A nanobody on an arginine-rich helical surface: substitutions and their predicted effects

The surface covered by this binder is a stretch of helix crowded with arginines, interrupted by small alanines and a few larger hydrophobic and aromatic side chains. It therefore offers positive charge to pair with and shallow greasy patches to cover. It belongs to the transcription elongation factor GreA/GreB N-terminal domain-containing protein from Phycisphaerae. Nothing here was measured in a laboratory: the structures are computed, and each effect was judged from how a structure prediction model rated the interface.

Target sequence: MQSVTVILEHRDHTDLIKLLETRIRSERARAAAYKRLDDHSNAYFSKMEHERLVELKEAMVSGLQHLDDGNA

Starting nanobody sequence: QVQLQESGGGLVQAGGSLRLSCAASGTILSEYVVGWYRQAPGKERELVAGIFPDGFTLYADSVKGRFTISRDNAKNTVYLQMNSLKPEDTAVYYCAVERPSAYSDGVEYEYWGQGTQVTVSS

The predicted pose of the binder on its target:
């Protein structure tokens, strides 16, 4: 696994979280629609992508919390 | 009150085209997942095409390349352009708006139109 570290202004971090939330809702809805189509492969991939994006959002929120705690 | 009105159905020869419309009142279609479903006699209702708030579209394999779902936000209307029609496309077509559940296969909100008949003769 490769990782990168970036430094973001607080407002850019907030904007990225909003974009992530939009994508999270979209992947959830896609998984449900693909399941109705009996497209189990795409339903599974959309479900897995939804879960990955939720974990990413939680990590980004946790990073913001650490910055606020450090400045307090 | 949400009301959905389908139109554009009819009788068409195989290879022909039809455009179905789903006009809505009481809601803003661009905020929901909108689907076209169809039901032939003796068969279960099936999803044919869907359009999402972000513009993503998907199709049943049986109609890919022949059908196109689209949305006109100014008219609060969703369309289904049906080309290269086959006798097996014969069905009642329904427009539905819905909000899928985050945690299950069910939906939180669901409204259906009355349906419009499409008949494709050979």
């Amino acid at each position: 696994m490769q990782s990168v570290t970036v430094i973001l202004e607080h407002r850019d971090h907030t904007d990225l979280i909003k974009l992530l939330e939009t994508r999270i809702r979209s992947e959830r809805a896609r998984a449900a629609a693909y399941k109705r189509l009996d497209d189990h492969s795409n339903a599974y991939f959309s479900k897995m992508e939804h879960e990955r994006l939720v974990e990413l959002k939680e990590a980004m929120v946790s990073g913001l919390q650490h910055l606020d705690d450090g400045n307090a | 009150q949400v009301q959905l009105q389908e139109s554009g159905g009819g009788l068409v020869q195989a290879g022909g085209s039809l455009r179905l419309s789903c006009a809505a009142s009481g809601t803003i279609l661009s905020e929901y997942v909108v689907g076209w479903y169809r039901q032939a006699p003796g068969k279960e209702r099936e999803l044919v095409a869907g359009i999402f708030p972000d513009g993503f579209t998907l199709y049943a394999d049986s109609v890919k390349g022949r059908f196109t779902i689209s949305r006109d936000n100014a008219k609060n209307t969703v369309y289904l352009q049906m080309n290269s029609l086959k006798p097996e496309d014969t069905a009642v077509y329904y427009c539905a708006v819905e909000r899928p559940s985050a945690y299950s296969d069910g939906v939180e909100y669901e409204y259906w139109g009355q349906g419009t008949q499409v008949t494709v003769s050979s």

Residues are numbered sequentially along each chain. The binder, a single-domain antibody, reached the target with its framework and its variable loops, CDR1, CDR2 and CDR3. In the starting model, binder D54 (CDR2) formed a salt bridge with target R30, and binder E98 (CDR3) formed one with target R36. Around them, F52, F56 and L58 of CDR2 lay against A29, R30, A33 and Y34 of the target, framework L47 covered R36 and L37, and P100 of CDR3 rested on A29. Each variant below was compared with the parent sequence, meaning the best design at that point.

The first variant carried D54Y and F56L in CDR2 and S101G in CDR3. Together they appeared detrimental to predicted binding, and the parent sequence was kept. In the parent, D54 paired with target R30, F56 covered R30 and Y34, and S101 only grazed R28. The variant's binding mode was too uncertain for new contacts to be read. Loss of the negative charge opposite R30 may have contributed, since tyrosine is neutral, but the substitutions were not separated.

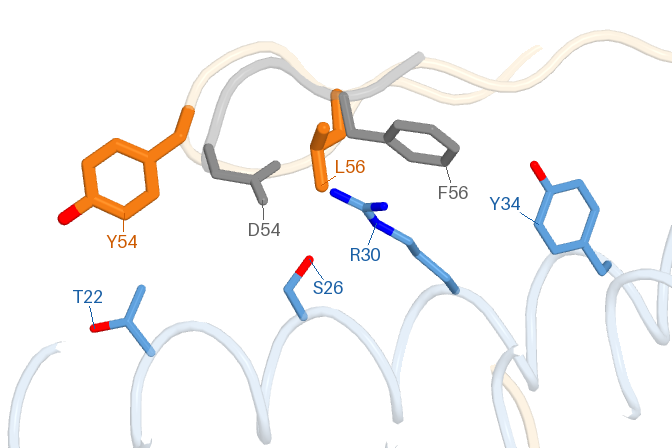
The D54Y and F56L substitutions near target residues T22, S26, R30 and Y34, with the old side chains in gray, the new ones in orange and the target's residues in blue. Each close-up shows one of several predicted models, with close polar atoms joined by dashes; only those that persist from model to model count as bonds in the text.

The next variant combined D54I, F56M and L58I, all in CDR2. It was predicted to associate less readily with the target than the parent sequence, which stayed in place. D54 had supplied the salt bridge to R30, F56 had covered R30 and Y34, and L58 had sat against A33 and Y34. No replacement contact could be assigned reliably. Isoleucine cannot form a salt bridge, which may be part of the reason; the shares of the two hydrophobic exchanges remain unknown.

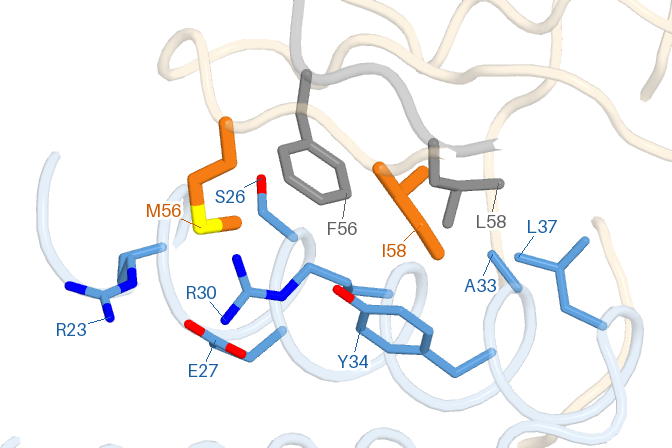
The L58I and F56M substitutions beside target residues R23, S26, E27, R30, A33, Y34 and L37.

L29S in CDR1 was then paired with L58V in CDR2. The prediction showed no gain and no loss, so the parent sequence was unchanged. L29 had made no lasting contact with the target, and neither did S29. At position 58, valine lay against target Y34 and L37, where leucine had covered A33 and Y34. Both side chains are hydrophobic, which may be why the exchange was tolerated.

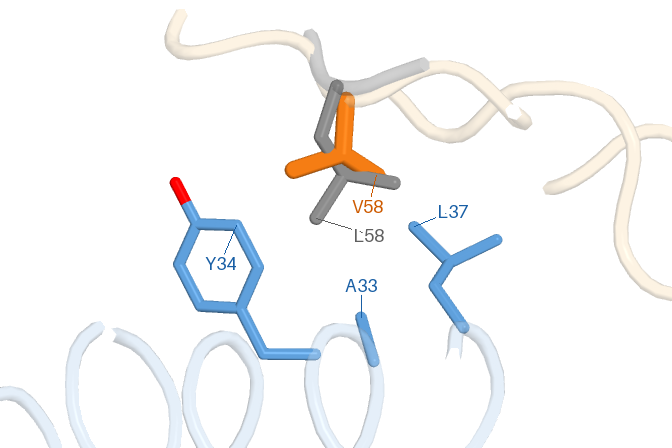
The L58V substitution beside target residues A33, Y34 and L37.

F52S and F56I in CDR2 were joined by A102Y in CDR3. Predicted binding went down, and the variant was set aside. In the parent, F52 covered A29 and R30 of the target, F56 covered R30 and Y34, and A102 merely grazed R28. The new arrangement was not defined well enough to describe. Serine is small and polar, so it probably could not replace the hydrophobic cover of F52, though the other substitutions may also have mattered.

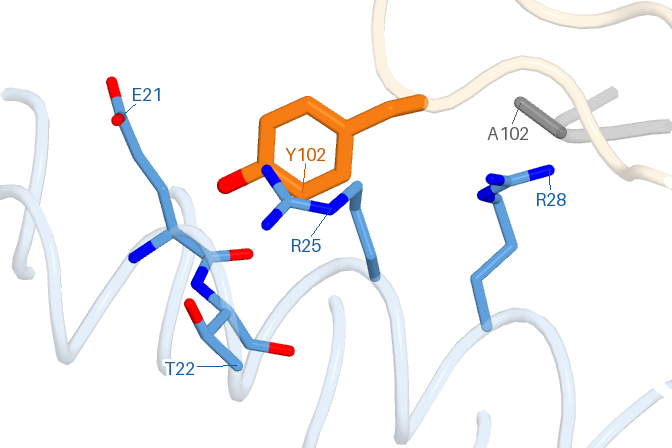
The A102Y substitution near target residues E21, T22, R25 and R28.

E31D in CDR1 was tested with A102V and V107I in CDR3. The set appeared inconsequential for predicted binding, and the parent sequence was retained. Residue 31 lacked a steady contact before and after. V102 rested on target I24 and R25, whereas A102 had only grazed R28; I107 came lightly against R36, and the unchanged binder residue R99 now lay along R25. These added contacts brought no predicted benefit, and the model does not show why.

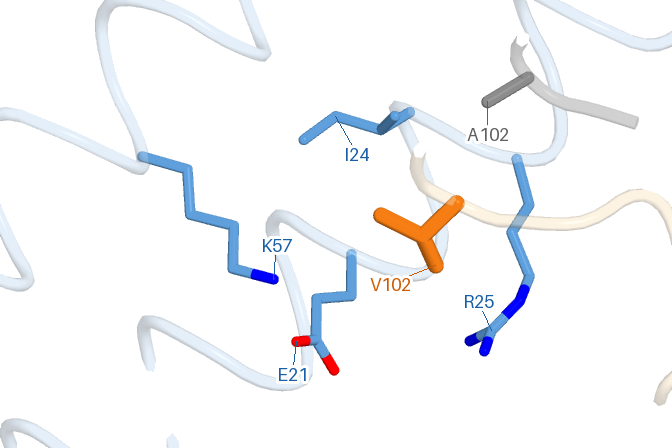
The A102V substitution near target residues E21, I24, R25 and K57.

L58T in CDR2 and S101I in CDR3 formed the following pair. This variant was expected to associate less readily than the parent sequence, which again stood. L58 had covered target A33 and Y34, while S101 had made only slight contact with R28. The variant's contacts could not be placed with confidence. Threonine is more polar than leucine and may suit the hydrophobic patch less well, but S101I was changed at the same time.

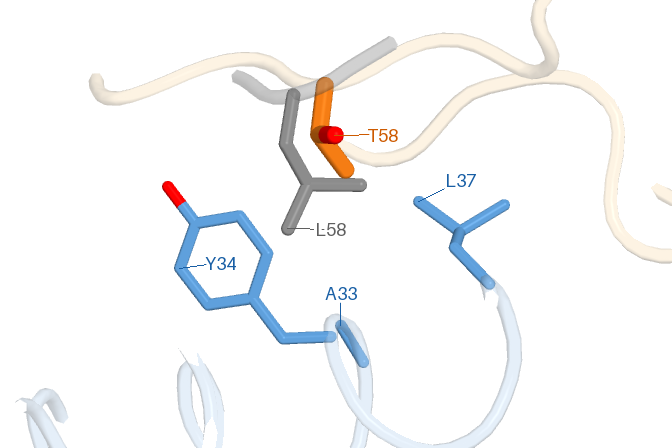
The L58T substitution beside target residues A33, Y34 and L37.

The next set was F56H in CDR2 with A102V and D105K in CDR3. In the prediction it was neither better nor worse than the parent sequence, and it was not carried forward. H56 only skimmed R30, where F56 had covered R30 and Y34. V102 again reached I24 and R25, K105 came near R28, and the backbone of D54 gained a hydrogen bond to S26. Against this, the salt bridge between binder E98 and target R36 disappeared. Gains and losses may have offset one another.

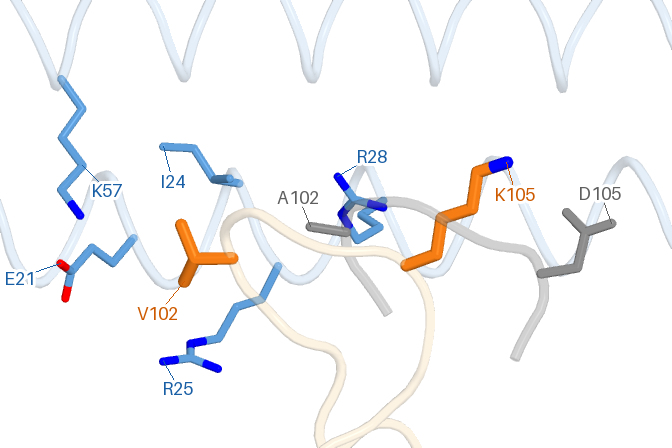
The A102V and D105K substitutions near target residues E21, I24, R25, R28 and K57.

V33T in CDR1 was combined with A102V in CDR3. Predicted binding went up by a large margin, and both substitutions entered the parent sequence. T33 rested on target A29, which V33 had only grazed; V102 lightly touched R25 and K57. Elsewhere in CDR2, F52 and P53 moved against S26 and the backbone of D54 hydrogen-bonded to it, while F56 lost Y34. A102V had brought no change in two earlier sets, so V33T may have been important, but it was never tested alone.

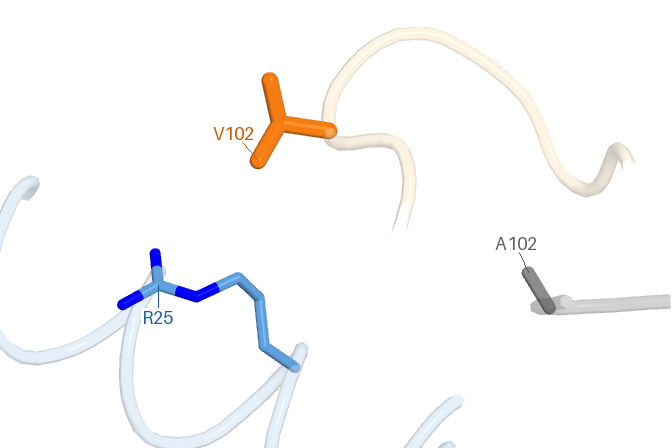
The A102V substitution beside target residue R25.

D54E and F56Q, both in CDR2, were tried on this new parent. They appeared strongly detrimental to predicted binding, and the parent was kept. D54 had formed a salt bridge with R30 and hydrogen bonds to S26 through both its side chain and its backbone; F56 had covered R30. No trustworthy contacts could be read for the replacements. Glutamate keeps the charge but is longer, so size as well as charge may matter at position 54, with F56Q a possible contributor.

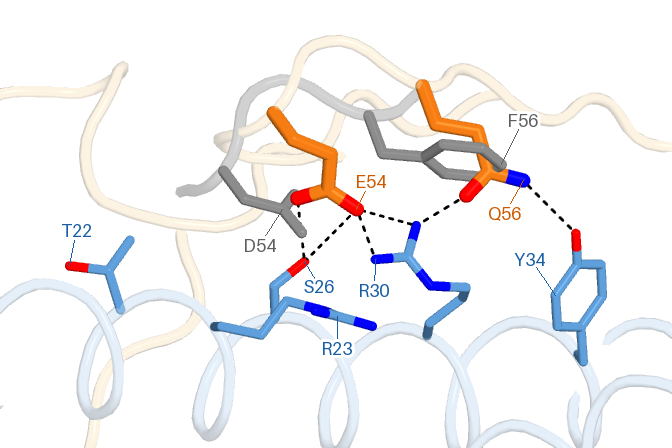
The D54E and F56Q substitutions near target residues T22, R23, S26, R30 and Y34.

E31D in CDR1, F56G in CDR2 and P100Y in CDR3 came next. The variant was predicted to associate more readily than its parent, and all three substitutions were carried forward. D31 lost a backbone hydrogen bond to R25, and G56 only skimmed R30. Y100, however, covered R28, A29 and A32, hydrogen-bonded to R36, and made a backbone hydrogen bond to R25; P100 had merely grazed R25 and R28. Tyrosine brings both an aromatic ring and a polar group, which may suit this mixed surface, although P100Y was not isolated.

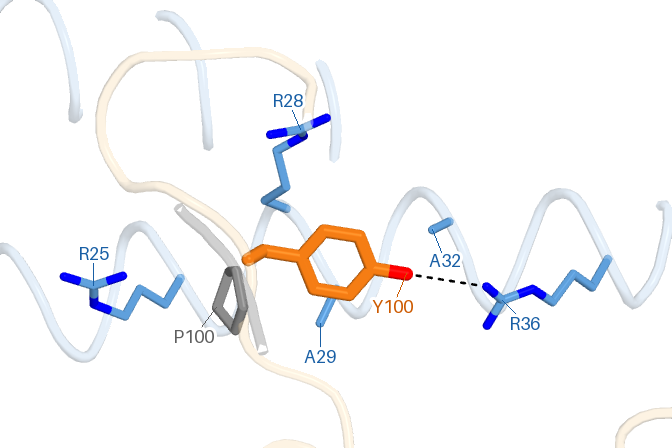
The P100Y substitution among target residues R25, R28, A29, A32 and R36.

D54L in CDR2 was then paired with S104Q in CDR3. This was a clear case to drop: the variant was predicted to bind far worse than its parent. D54 had by now formed salt bridges with both R23 and R30 and a backbone hydrogen bond to S26, despite lying near the like-charged E27. L54 rested only on T22 and R23, and F52 lost its contacts with S26 and A33. Q104 preserved the backbone hydrogen bond from position 104 to R28. The uncharged leucine's inability to pair with arginine probably contributed.

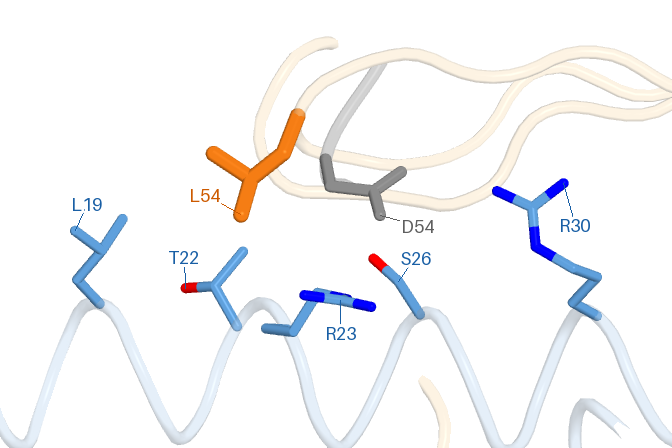
The D54L substitution near target residues L19, T22, R23, S26 and R30.

D54P in CDR2 came with S104L in CDR3. Predicted binding went down sharply, and the parent sequence remained. P54 made no lasting contact with the target, so the salt bridges to R23 and R30 were gone, as was the backbone hydrogen bond to S26. Position 104 again kept its backbone hydrogen bond to R28. Proline carries no charge, a likely disadvantage between these arginines, though the effect of S104L was not separated.

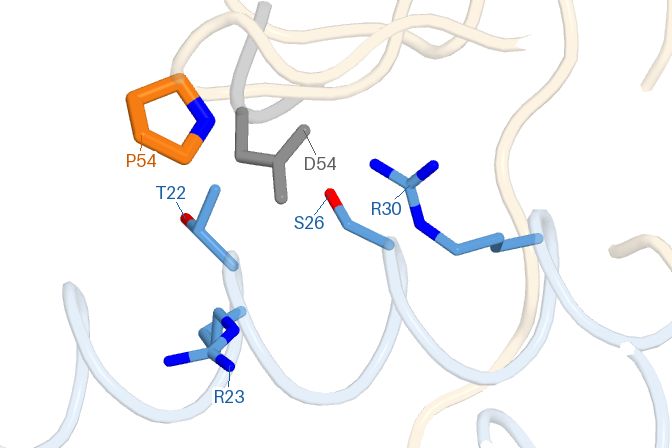
The D54P substitution near target residues T22, R23, S26 and R30.

P53V and Y59I in CDR2 were combined with R99Q in CDR3. The set appeared severely detrimental to predicted binding and was not adopted. V53 lay against T22, whereas P53 had rested on S26. I59 grazed L37 much as Y59 had. Q99 lay along R25, relieving the close approach of two positive charges, and L58 gained contact with L37. These modest shifts do not explain so large a predicted loss.

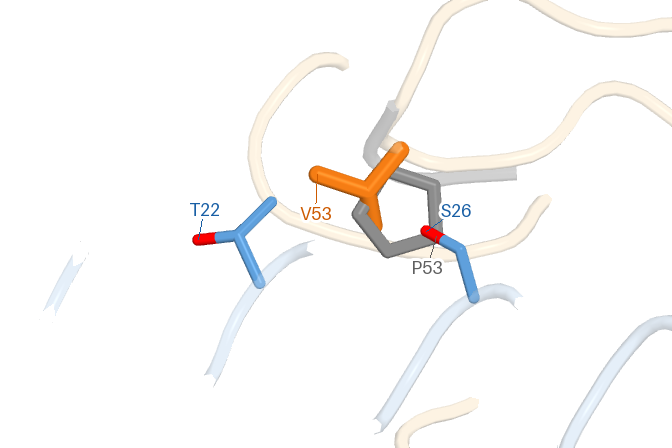
The P53V substitution near target residues T22 and S26.

P53F and D54Y changed neighboring residues in CDR2. The variant was predicted to associate far less readily than the parent sequence, which was retained. F53 turned from S26 to T22. Y54 kept the backbone hydrogen bond to S26 and lay against T22 and R23, but the salt bridges to R23 and R30 were lost, and F52 came away from S26. The missing negative charge is a plausible cause, but P53F may have added to the loss.

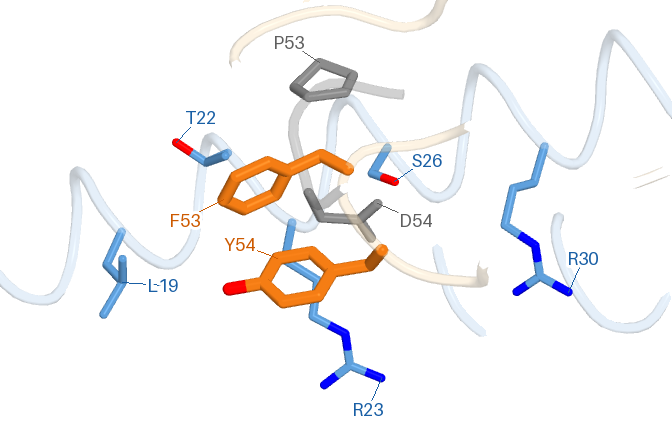
The D54Y and P53F substitutions near target residues L19, T22, R23, S26 and R30.

F52S in CDR2 was tested with S101M and S104G in CDR3. It was another variant to set aside, with binding predicted to be far worse. F52 had covered S26, A29, R30 and A33 of the target, S101 had grazed R25 and R28, and the backbone of S104 had hydrogen-bonded to R28. The model offered no dependable replacement contacts. Serine's small, polar side chain probably left much of the phenylalanine's surface uncovered, but the CDR3 substitutions may share the effect.

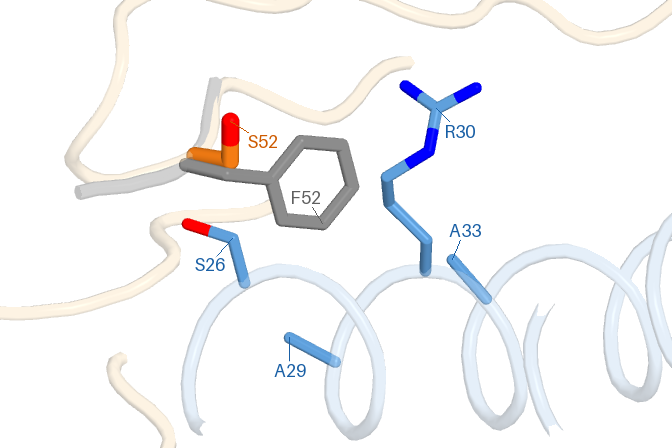
The F52S substitution near target residues S26, A29, R30 and A33.

L58W in CDR2 joined Y103W and G106A in CDR3. Predicted binding dropped steeply, and the parent sequence stood. W58 lay against Y34 and L37 rather than A33 and Y34. W103 lost the hydrogen bond and close contact that Y103 had made with K57, and A106 no longer touched R28. New polar contacts formed from D54 to S26 and from D105 to K35, but L47 lost A33 and L37, and F52 lost A33. The bulk of tryptophan may have disturbed these hydrophobic neighbors.

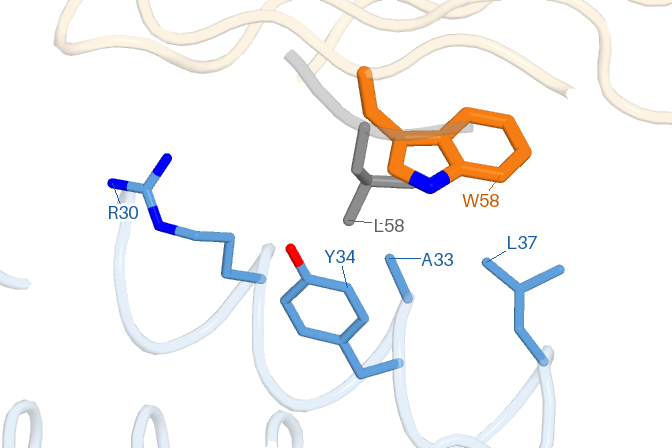
The L58W substitution beside target residues R30, A33, Y34 and L37.

P53S in CDR2 was tried with E98Q and G106K in CDR3. The combination appeared detrimental to predicted binding and was not carried forward. S53 hydrogen-bonded to S26, which P53 had only rested against. Q98 barely met R36, where E98 had formed a salt bridge, and K106 lost the slight contact of G106 with R28. The neutral glutamine could not maintain the charge pair, a possible reason for the loss.

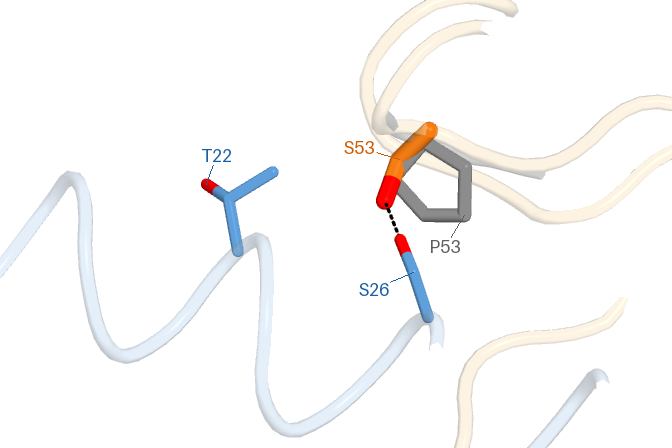
The P53S substitution near target residues T22 and S26.

L58V in CDR2 was combined with Y103T and Y109E in CDR3. This variant was predicted to associate more readily than the parent sequence, and all three substitutions were adopted. V58 lay against Y34 and L37, as it had when first tried. T103 gave up the contacts of Y103 with K57, and residue 109 touched nothing steadily before or after. R99 gained contact with R25, but Y100 lost its hydrogen bond to R36 and S104 its backbone hydrogen bond to R28. On balance, the contacts do not account for the predicted improvement.

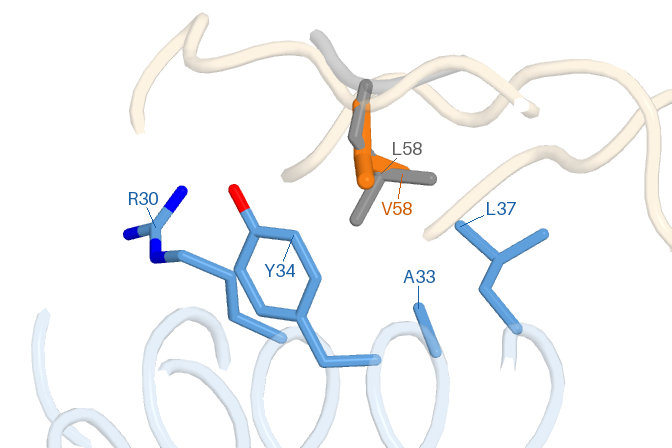
The L58V substitution beside target residues R30, A33, Y34 and L37.

F52A and G56D, both in CDR2, were introduced together. The pair was one to drop, since it was predicted to bind worse than the parent sequence. A52 touched only S26, whereas F52 had also covered A29, R30 and A33. D56 formed a new salt bridge with R30, and the side chain of D54 hydrogen-bonded to S26, but D105 lost its salt bridge with R28. Alanine is probably too small to replace the phenylalanine's cover, and the added charge pair did not make up the difference.

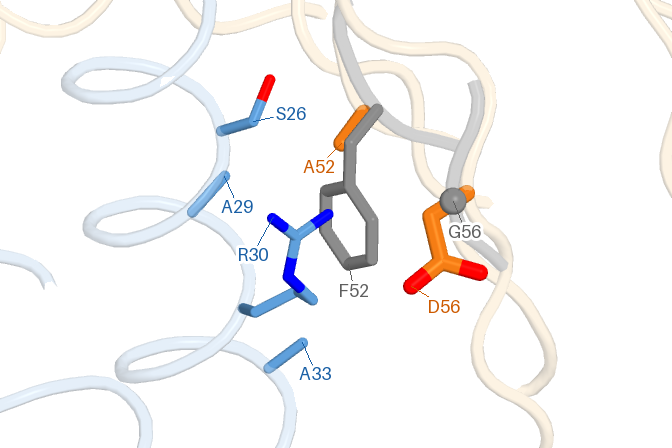
The F52A and G56D substitutions near target residues S26, A29, R30 and A33.

The best design overall was therefore the parent sequence carrying V33T, A102V, E31D, F56G, P100Y, L58V, Y103T and Y109E, predicted to bind far better than the starting nanobody.

Best design sequence: QVQLQESGGGLVQAGGSLRLSCAASGTILSDYTVGWYRQAPGKERELVAGIFPDGGTVYADSVKGRFTISRDNAKNTVYLQMNSLKPEDTAVYYCAVERYSVTSDGVEEEYWGQGTQVTVSS

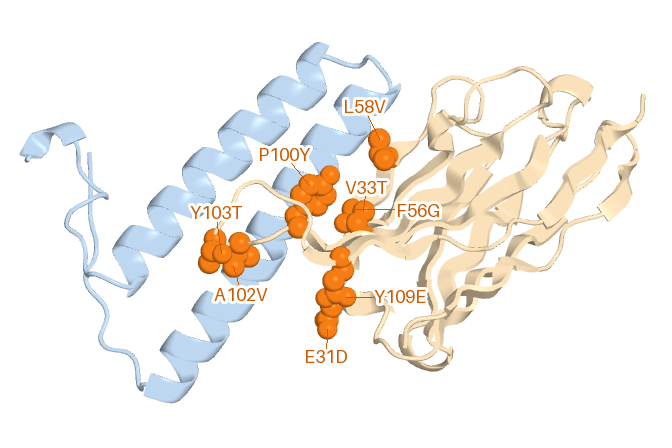
The whole complex, with the target in pale blue, the binder in pale orange and the side chains that differ from the starting design as orange spheres.

What the predictions favor for this target is a binder that matches acids to its arginines and covers the small residues between them. At binder position 54, aspartate is the clearest preference: it faces R23 and R30, and every set that replaced it, even with glutamate, fared worse, though never by itself. At position 52, a large aromatic side chain is favored over S26, A29, R30 and A33; serine and alanine appeared only in losing sets. Position 58 accepts a modest hydrophobic residue, leucine or valine, against Y34 and the neighboring A33 or L37, whereas isoleucine, threonine and tryptophan came in sets that lost.

Tyrosine at 100, threonine at 33 and valine at 102 belong to the best design, but their separate contributions are unproven. Proline at 53 is best left alone, since valine, phenylalanine and serine all accompanied losses. Glutamate at 98 suits R36, yet one variant lost that salt bridge without a predicted penalty, so the need is less certain. Position 56 does not require an aromatic residue, as glycine sits there in the best design. The main things to avoid are neutral residues at 54, small ones at 52 and excessive bulk at 58. A new contact, even a salt bridge, should not be assumed to repay the loss of these.